# Nanobody edits against a bacteriophage head decoration protein

The target is a head decoration protein, a type of protein that sits on the outside of a phage capsid. The site studied here comprised a short helix, the loop after it, and neighbouring loops and strands.

Target sequence: MTSKETFTHYQPLGNSDPAHTATAPGGLSAKAPAMTPLMLDTSTRKLVAWDGTTDGAAVGILAVDADQTSTTLTYYKSGTFRYEDVLWPEAASDETKKRTAFAGTAISIV

Starting nanobody: EVQLVESGGGLVQAGGSLRLSCVASGIILEYHKIAWYRQPPGNERDWVATIVDKYTVEADSVKGRFTVSRDNAKNTLYLQMNSLEPEDTATYYCWDANLEIWGQGTLVTVSS

Numbering is sequential along each chain and follows no antibody scheme. All structures and effects were computed, and none was measured experimentally.

Initially, the binder's Lys33, Tyr37 and Thr50 hydrogen-bonded to the target backbone between Phe102 and Ile107, with its Trp47 and Trp95 packed alongside. Binder Tyr55 and Val57 lay against the helix, and Lys63 formed a salt bridge with target Asp55. Each trial edited the best nanobody so far, called the template.

## Around the target's 103–106 loop

Trial 1 made Ala97Lys in CDR3, where the alanine grazed target Thr105 and Ala106. This was predicted to weaken binding. No reliable pose emerged, perhaps because a long, charged chain fitted poorly beside the loop.

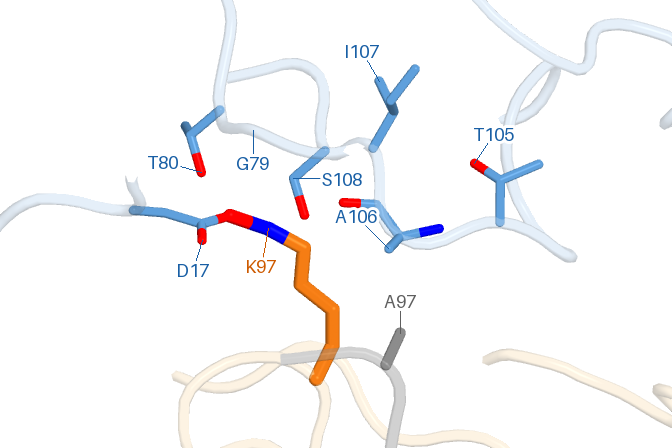
Ala97Lys near target Thr105 and Ala106, with the old side chain gray, the new one orange and target residues blue. Here and below, any dashes link polar atoms that lie close in one sampled model; the text follows the consensus of the predictions, so the two can differ.

Trial 2 was Thr50Phe + Asn98Lys. Thr50 packed against target Ala103 and hydrogen-bonded to its backbone, while Asn98 brushed target Asp17. The pair was predicted to be deleterious, and its placement was uncertain. Phenylalanine cannot supply the threonine's hydrogen bond, although either edit could have been responsible.

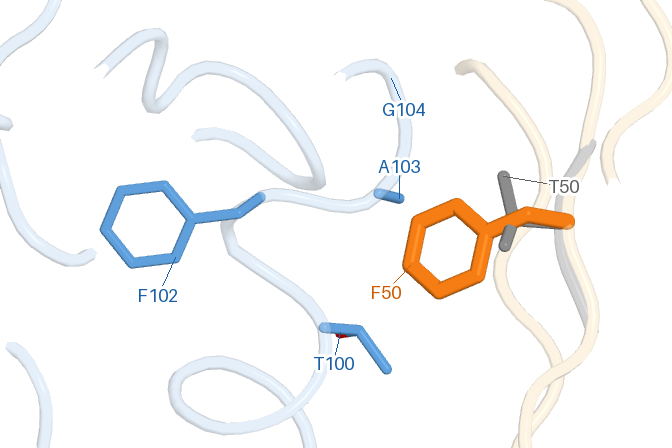
Thr50Phe, overlaid on the template's pose, beside target Phe102, Ala103 and Gly104.

In trial 3, Tyr31Glu replaced a CDR1 residue with no consistent target contact. It was predicted to boost binding and entered the template. The glutamate made no consistent contact either, so the contacts did not explain the gain.

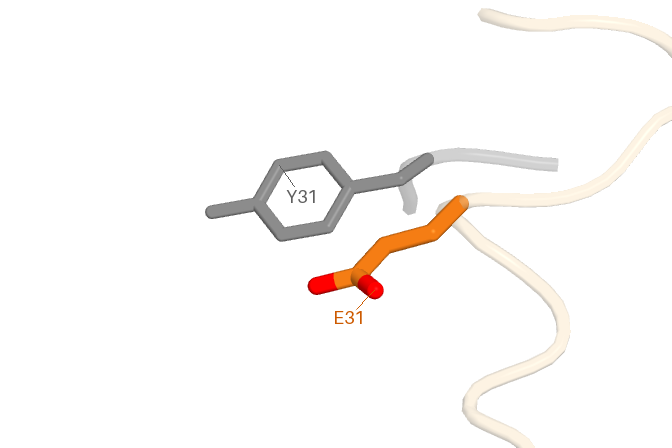
Tyr31Glu, with no target residue close enough to draw.

## CDR2 and the target helix

Trial 4 combined Tyr55Phe + Asn98Ile. The tyrosine rested on target Thr96 and Thr100, and the asparagine had no stable contact in this template. Binding was predicted to weaken. Both edits removed polar groups, but without a dependable pose the cause stayed unclear.

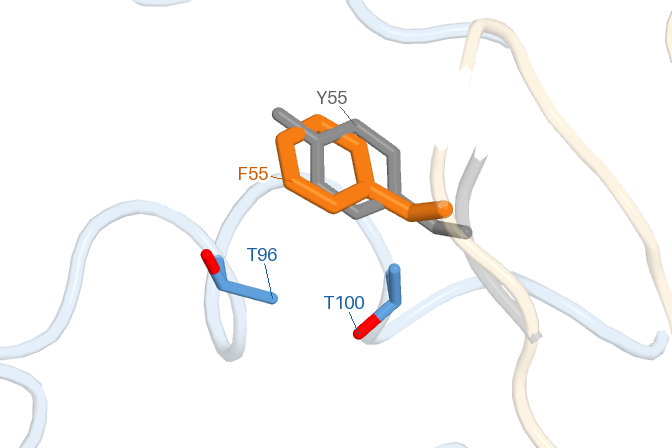
Tyr55Phe beside target Thr96 and Thr100.

Trial 5 introduced Val57Lys + Glu100Phe. The valine packed on target Asp55 and Thr100, and the CDR3 glutamate on target Ala106. Together they were predicted to diminish binding sharply, leaving no credible pose. A lysine near an aspartate may look attractive, but any charge pairing may have been outweighed by lost packing or by the added phenylalanine.

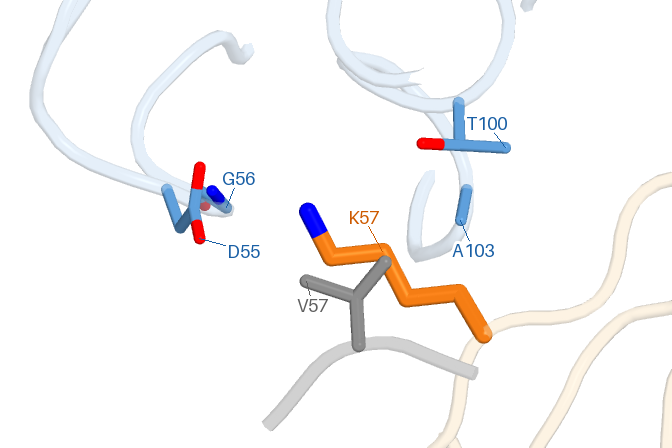
Val57Lys near target Asp55, Thr100 and Ala103.

Tyr55Phe + Val57Ala, in trial 6, changed two residues that both leaned on target Thr100. The result was predicted to be strongly deleterious. The complex was not modelled with confidence; trimming both side chains possibly left too little surface against the helix.

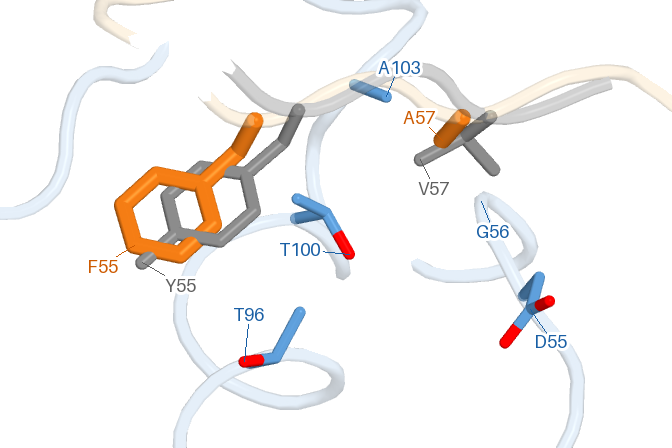
Tyr55Phe + Val57Ala near target Asp55, Thr96 and Thr100.

Trial 7 changed the same helix-facing pair with Tyr55Arg + Val57Gln. This was predicted to weaken binding greatly, and no clear pose was found. Flexible polar chains were probably poor substitutes for a ring and a compact hydrocarbon.

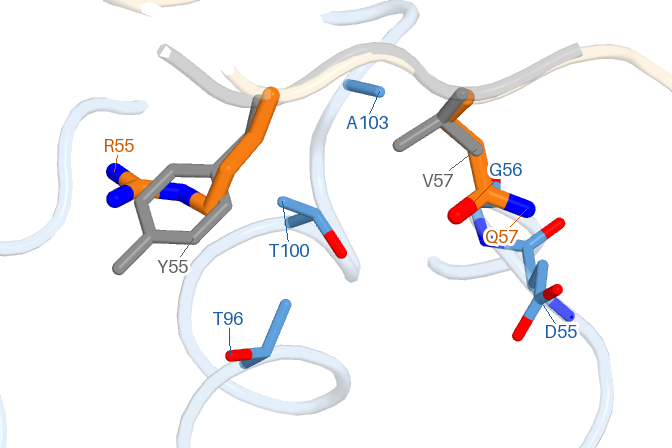
Tyr55Arg + Val57Gln, overlaid on the template's pose, near target Asp55, Thr96 and Thr100.

Trial 8 tried Val57Leu + Asn98Ile, replacing the valine on target Asp55 and Thr100 and the asparagine that lacked a steady partner. The combination was predicted to strengthen binding and became the template. Leu57 kept the valine's contacts and reached target Ala103, while Ile98 packed on target Asp17. Elsewhere, binder Trp47 lost contact with target Gly56, and binder Tyr55 with target Thr100. Leucine's extra reach plausibly filled the space better, though the two edits could not be credited separately.

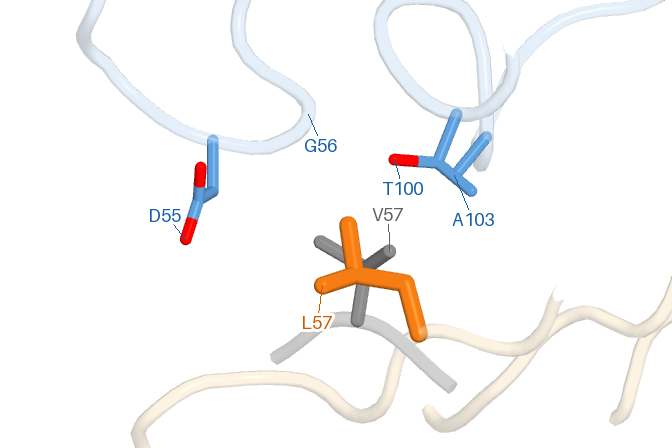
Val57Leu among target Asp55, Gly56, Thr100 and Ala103.

## The target backbone and the interface rim

Trial 9 was Lys33Ser + Val52Gln. Lys33 hydrogen-bonded to the backbone of target Phe102, Thr105 and Ile107 and packed on Ala103, whereas Val52 only skimmed target Arg99. These edits were predicted to diminish binding severely, with no trustworthy pose. A lysine's ammonium group can serve several carbonyl oxygens at once, and serine was probably too short to replace it.

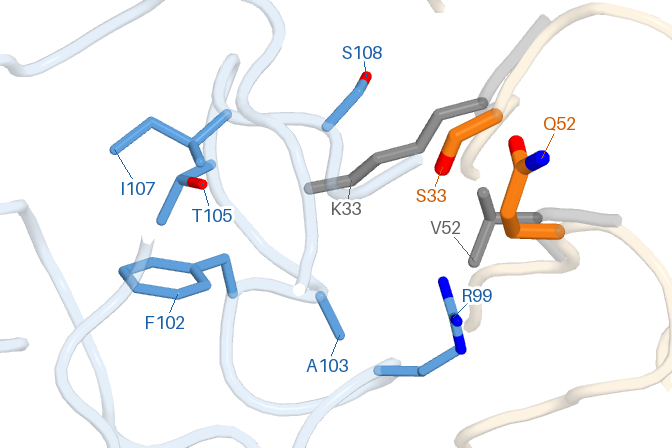
Lys33Ser + Val52Gln, overlaid on the template's pose, near target Arg99, Phe102, Thr105 and Ile107.

Trial 10 made Glu58Tyr at a CDR2 position without a lasting target contact. It was predicted to be highly deleterious, and the binder's placement became uncertain. No lost contact accounted for this, so the effect may have been indirect.

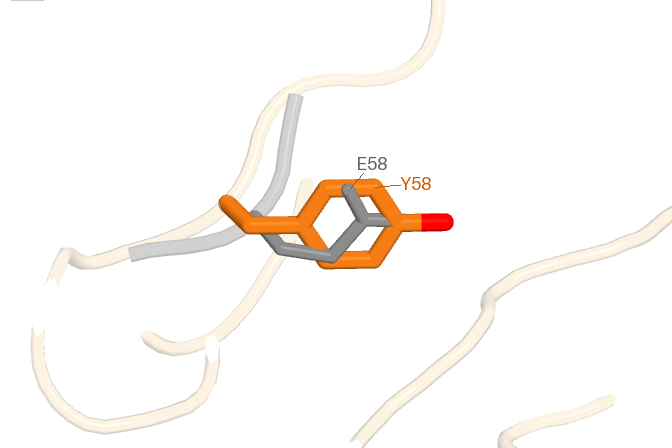
Glu58Tyr, overlaid on the template's pose, with no target residue close enough to draw.

In trial 11, Ala97Trp + Ile98Glu replaced the alanine next to target Thr105 and Ala106 and the isoleucine on target Asp17. Binding was predicted to weaken greatly, and no convincing pose remained. The tryptophan may have crowded the loop, or the glutamate may have repelled the aspartate.

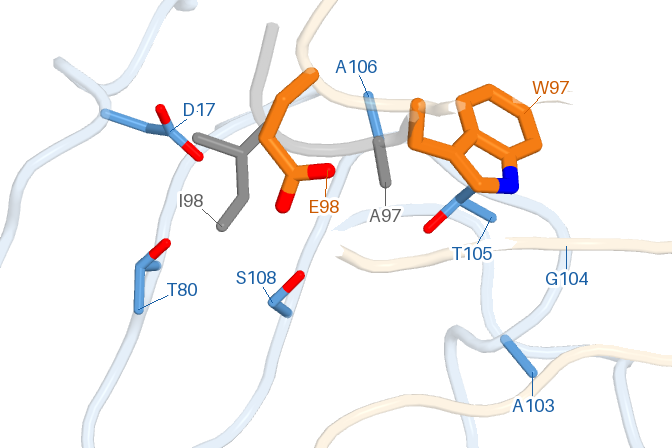
Ala97Trp + Ile98Glu near target Asp17, Thr105 and Ala106.

Trial 12, Lys33Phe + Ala97Asn, changed the backbone-binding lysine and the alanine that lightly touched the same target loop. It was predicted to be strongly deleterious and gave no settled pose. A phenyl ring cannot replace the lysine's hydrogen bonds, which was a likely cause, although the asparagine could have contributed.

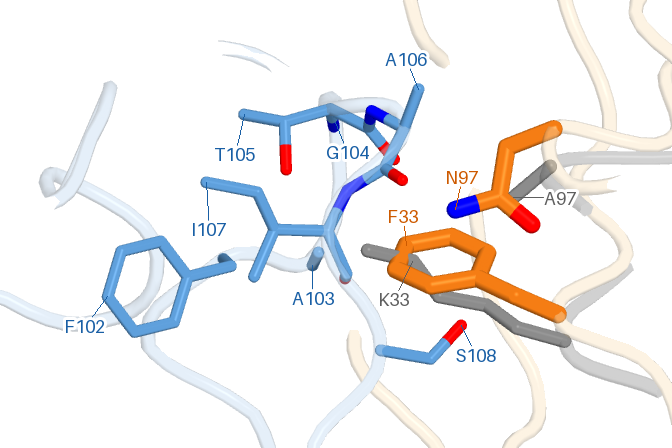
Lys33Phe + Ala97Asn, overlaid on the template's pose, along target Phe102 to Ser108.

Trial 13 paired Thr50Ser + Ala97Pro, altering the threonine bonded to target Ala103 and, again, the alanine beside the loop. This was predicted to diminish binding markedly, and the pose was unreliable. Serine keeps the hydroxyl but drops a methyl group useful for packing, and proline could have distorted CDR3.

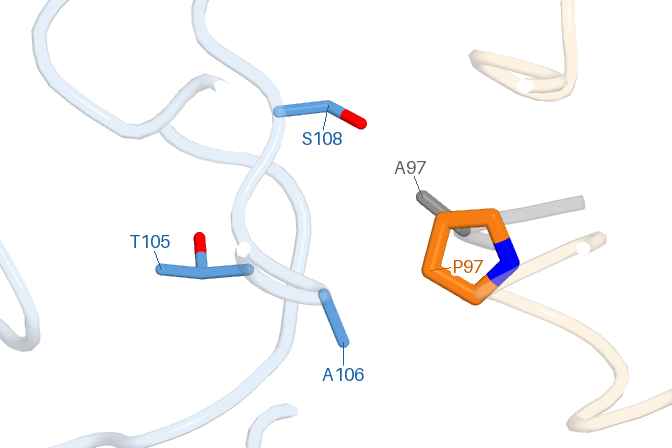
Ala97Pro, overlaid on the template's pose, near target Thr105, Ala106 and Ser108.

## Packing by CDR2 and CDR3

Trial 14 made Leu57Phe, where the leucine touched target Asp55, Thr100 and Ala103. This single edit was predicted to weaken binding greatly. No confident placement emerged, suggesting that a rigid ring was too bulky for the space.

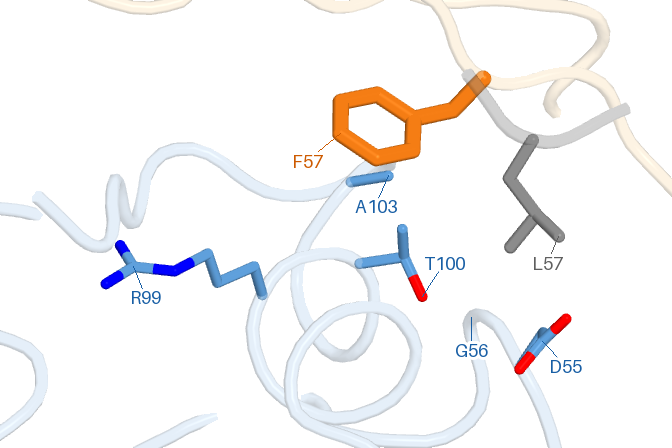
Leu57Phe among target Asp55, Thr100 and Ala103.

Trial 15 was Trp95Thr + Glu100Ile. The tryptophan covered target Thr105 and Ala106, and the glutamate also met Ala106. The pair was predicted to be severely deleterious, without a well-defined pose. Losing the broad indole surface was a plausible cause, but it was not tested alone.

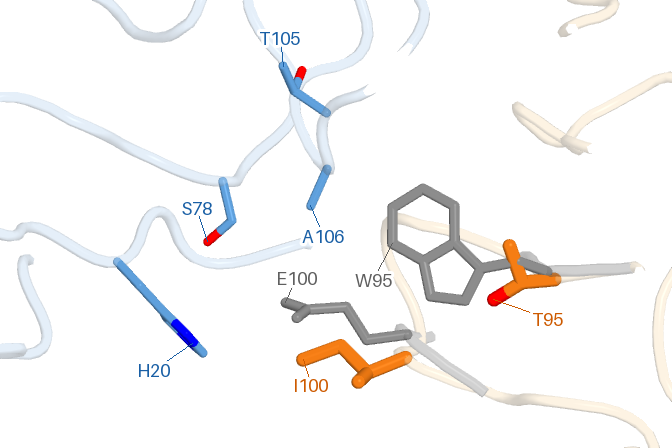
Trp95Thr + Glu100Ile, overlaid on the template's pose, near target Ser78, Thr105 and Ala106.

Trial 16 brought Ile34Met + Tyr55Phe. Ile34 had no regular target contact, and Tyr55 by then lay on target Thr96 and Arg99. The edits were predicted to be beneficial, and both joined the template. Phe55 kept those contacts and added target Glu95, while Met34 gained none. Tyr55Phe had appeared in two unfavorable trials, so its effect may have depended on context, such as the shifted contacts after trial 8. Met34 might also have helped from within the fold.

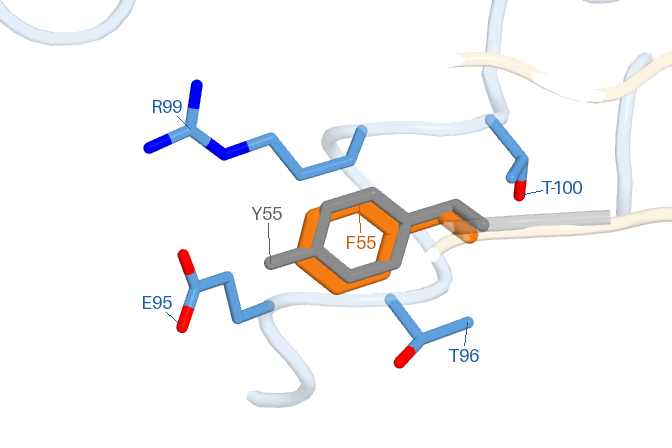
Tyr55Phe against target Glu95, Thr96 and Arg99.

In trial 17, Leu57Ile + Glu100Arg changed the leucine on target Asp55, Thr100 and Ala103 and the glutamate on target Ala106. This was predicted to diminish binding substantially. Arg100 kept the Ala106 contact and gained a salt bridge to target Asp17 and a hydrogen bond to target Ser78, but Ile57 no longer reached Ala103. The new polar contacts may have been too exposed to offset poorer packing.

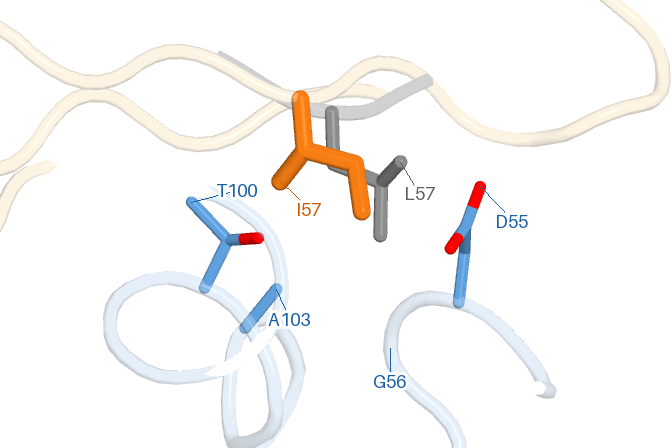
Leu57Ile near target Asp55, Thr100 and Ala103.

Trial 18 made Leu57Asp, replacing the same leucine between the target's helix and its Asp55. Binding was predicted to weaken drastically, and no reliable pose was obtained. The edit probably both removed nonpolar packing and placed like charges close together.

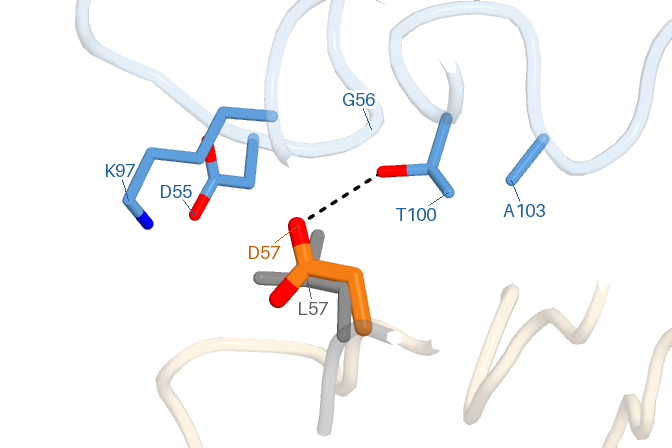
Leu57Asp near target Asp55, Thr100 and Ala103.

## What the target wants

The best design came from trial 16 and carried Tyr31Glu + Ile34Met + Tyr55Phe + Val57Leu + Asn98Ile. It was predicted to bind far better than the start, with moderate confidence in its modelled interface.

Final nanobody: EVQLVESGGGLVQAGGSLRLSCVASGIILEEHKMAWYRQPPGNERDWVATIVDKFTLEADSVKGRFTVSRDNAKNTLYLQMNSLEPEDTATYYCWDAILEIWGQGTLVTVSS

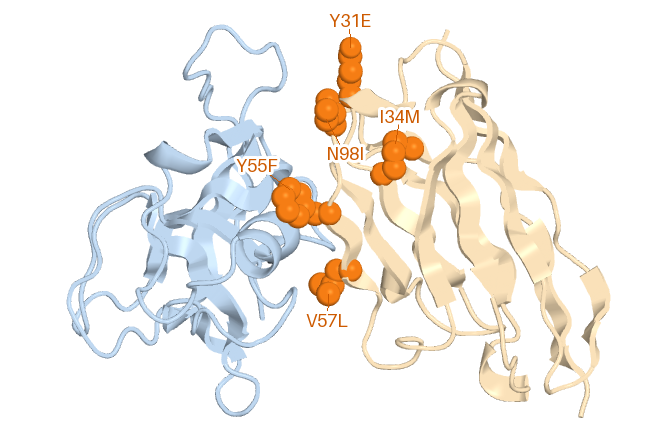
The final complex, with the target pale blue, the binder pale orange and side chains that differ from the start as orange spheres.

The predictions favored keeping the binder's hydrogen-bond donors to the target backbone: Lys33 for Phe102, Thr105 and Ile107, Tyr37 for Gly104, and Thr50 for Ala103. Binder Trp47 and Trp95 supplied broad packing surfaces, and Lys63 paired with target Asp55. Of these, Tyr37, Trp47 and Lys63 were never edited, and the others only in pairs.

Against the helix, the predictions favored an aromatic ring at binder position 55 and leucine at 57, which reached target Ala103. In CDR3 they favored a small Ala97, a nonpolar Ile98 and the original Glu100, mostly on evidence from paired edits.

The clearest things to avoid were phenylalanine or aspartate at binder position 57, lysine at 97 and tyrosine at 58, each predicted to weaken binding on its own. Positions 31 and 58 showed that residues without steady contacts could still matter, and the variant with Arg100 showed that an extra salt bridge did not guarantee stronger predicted binding.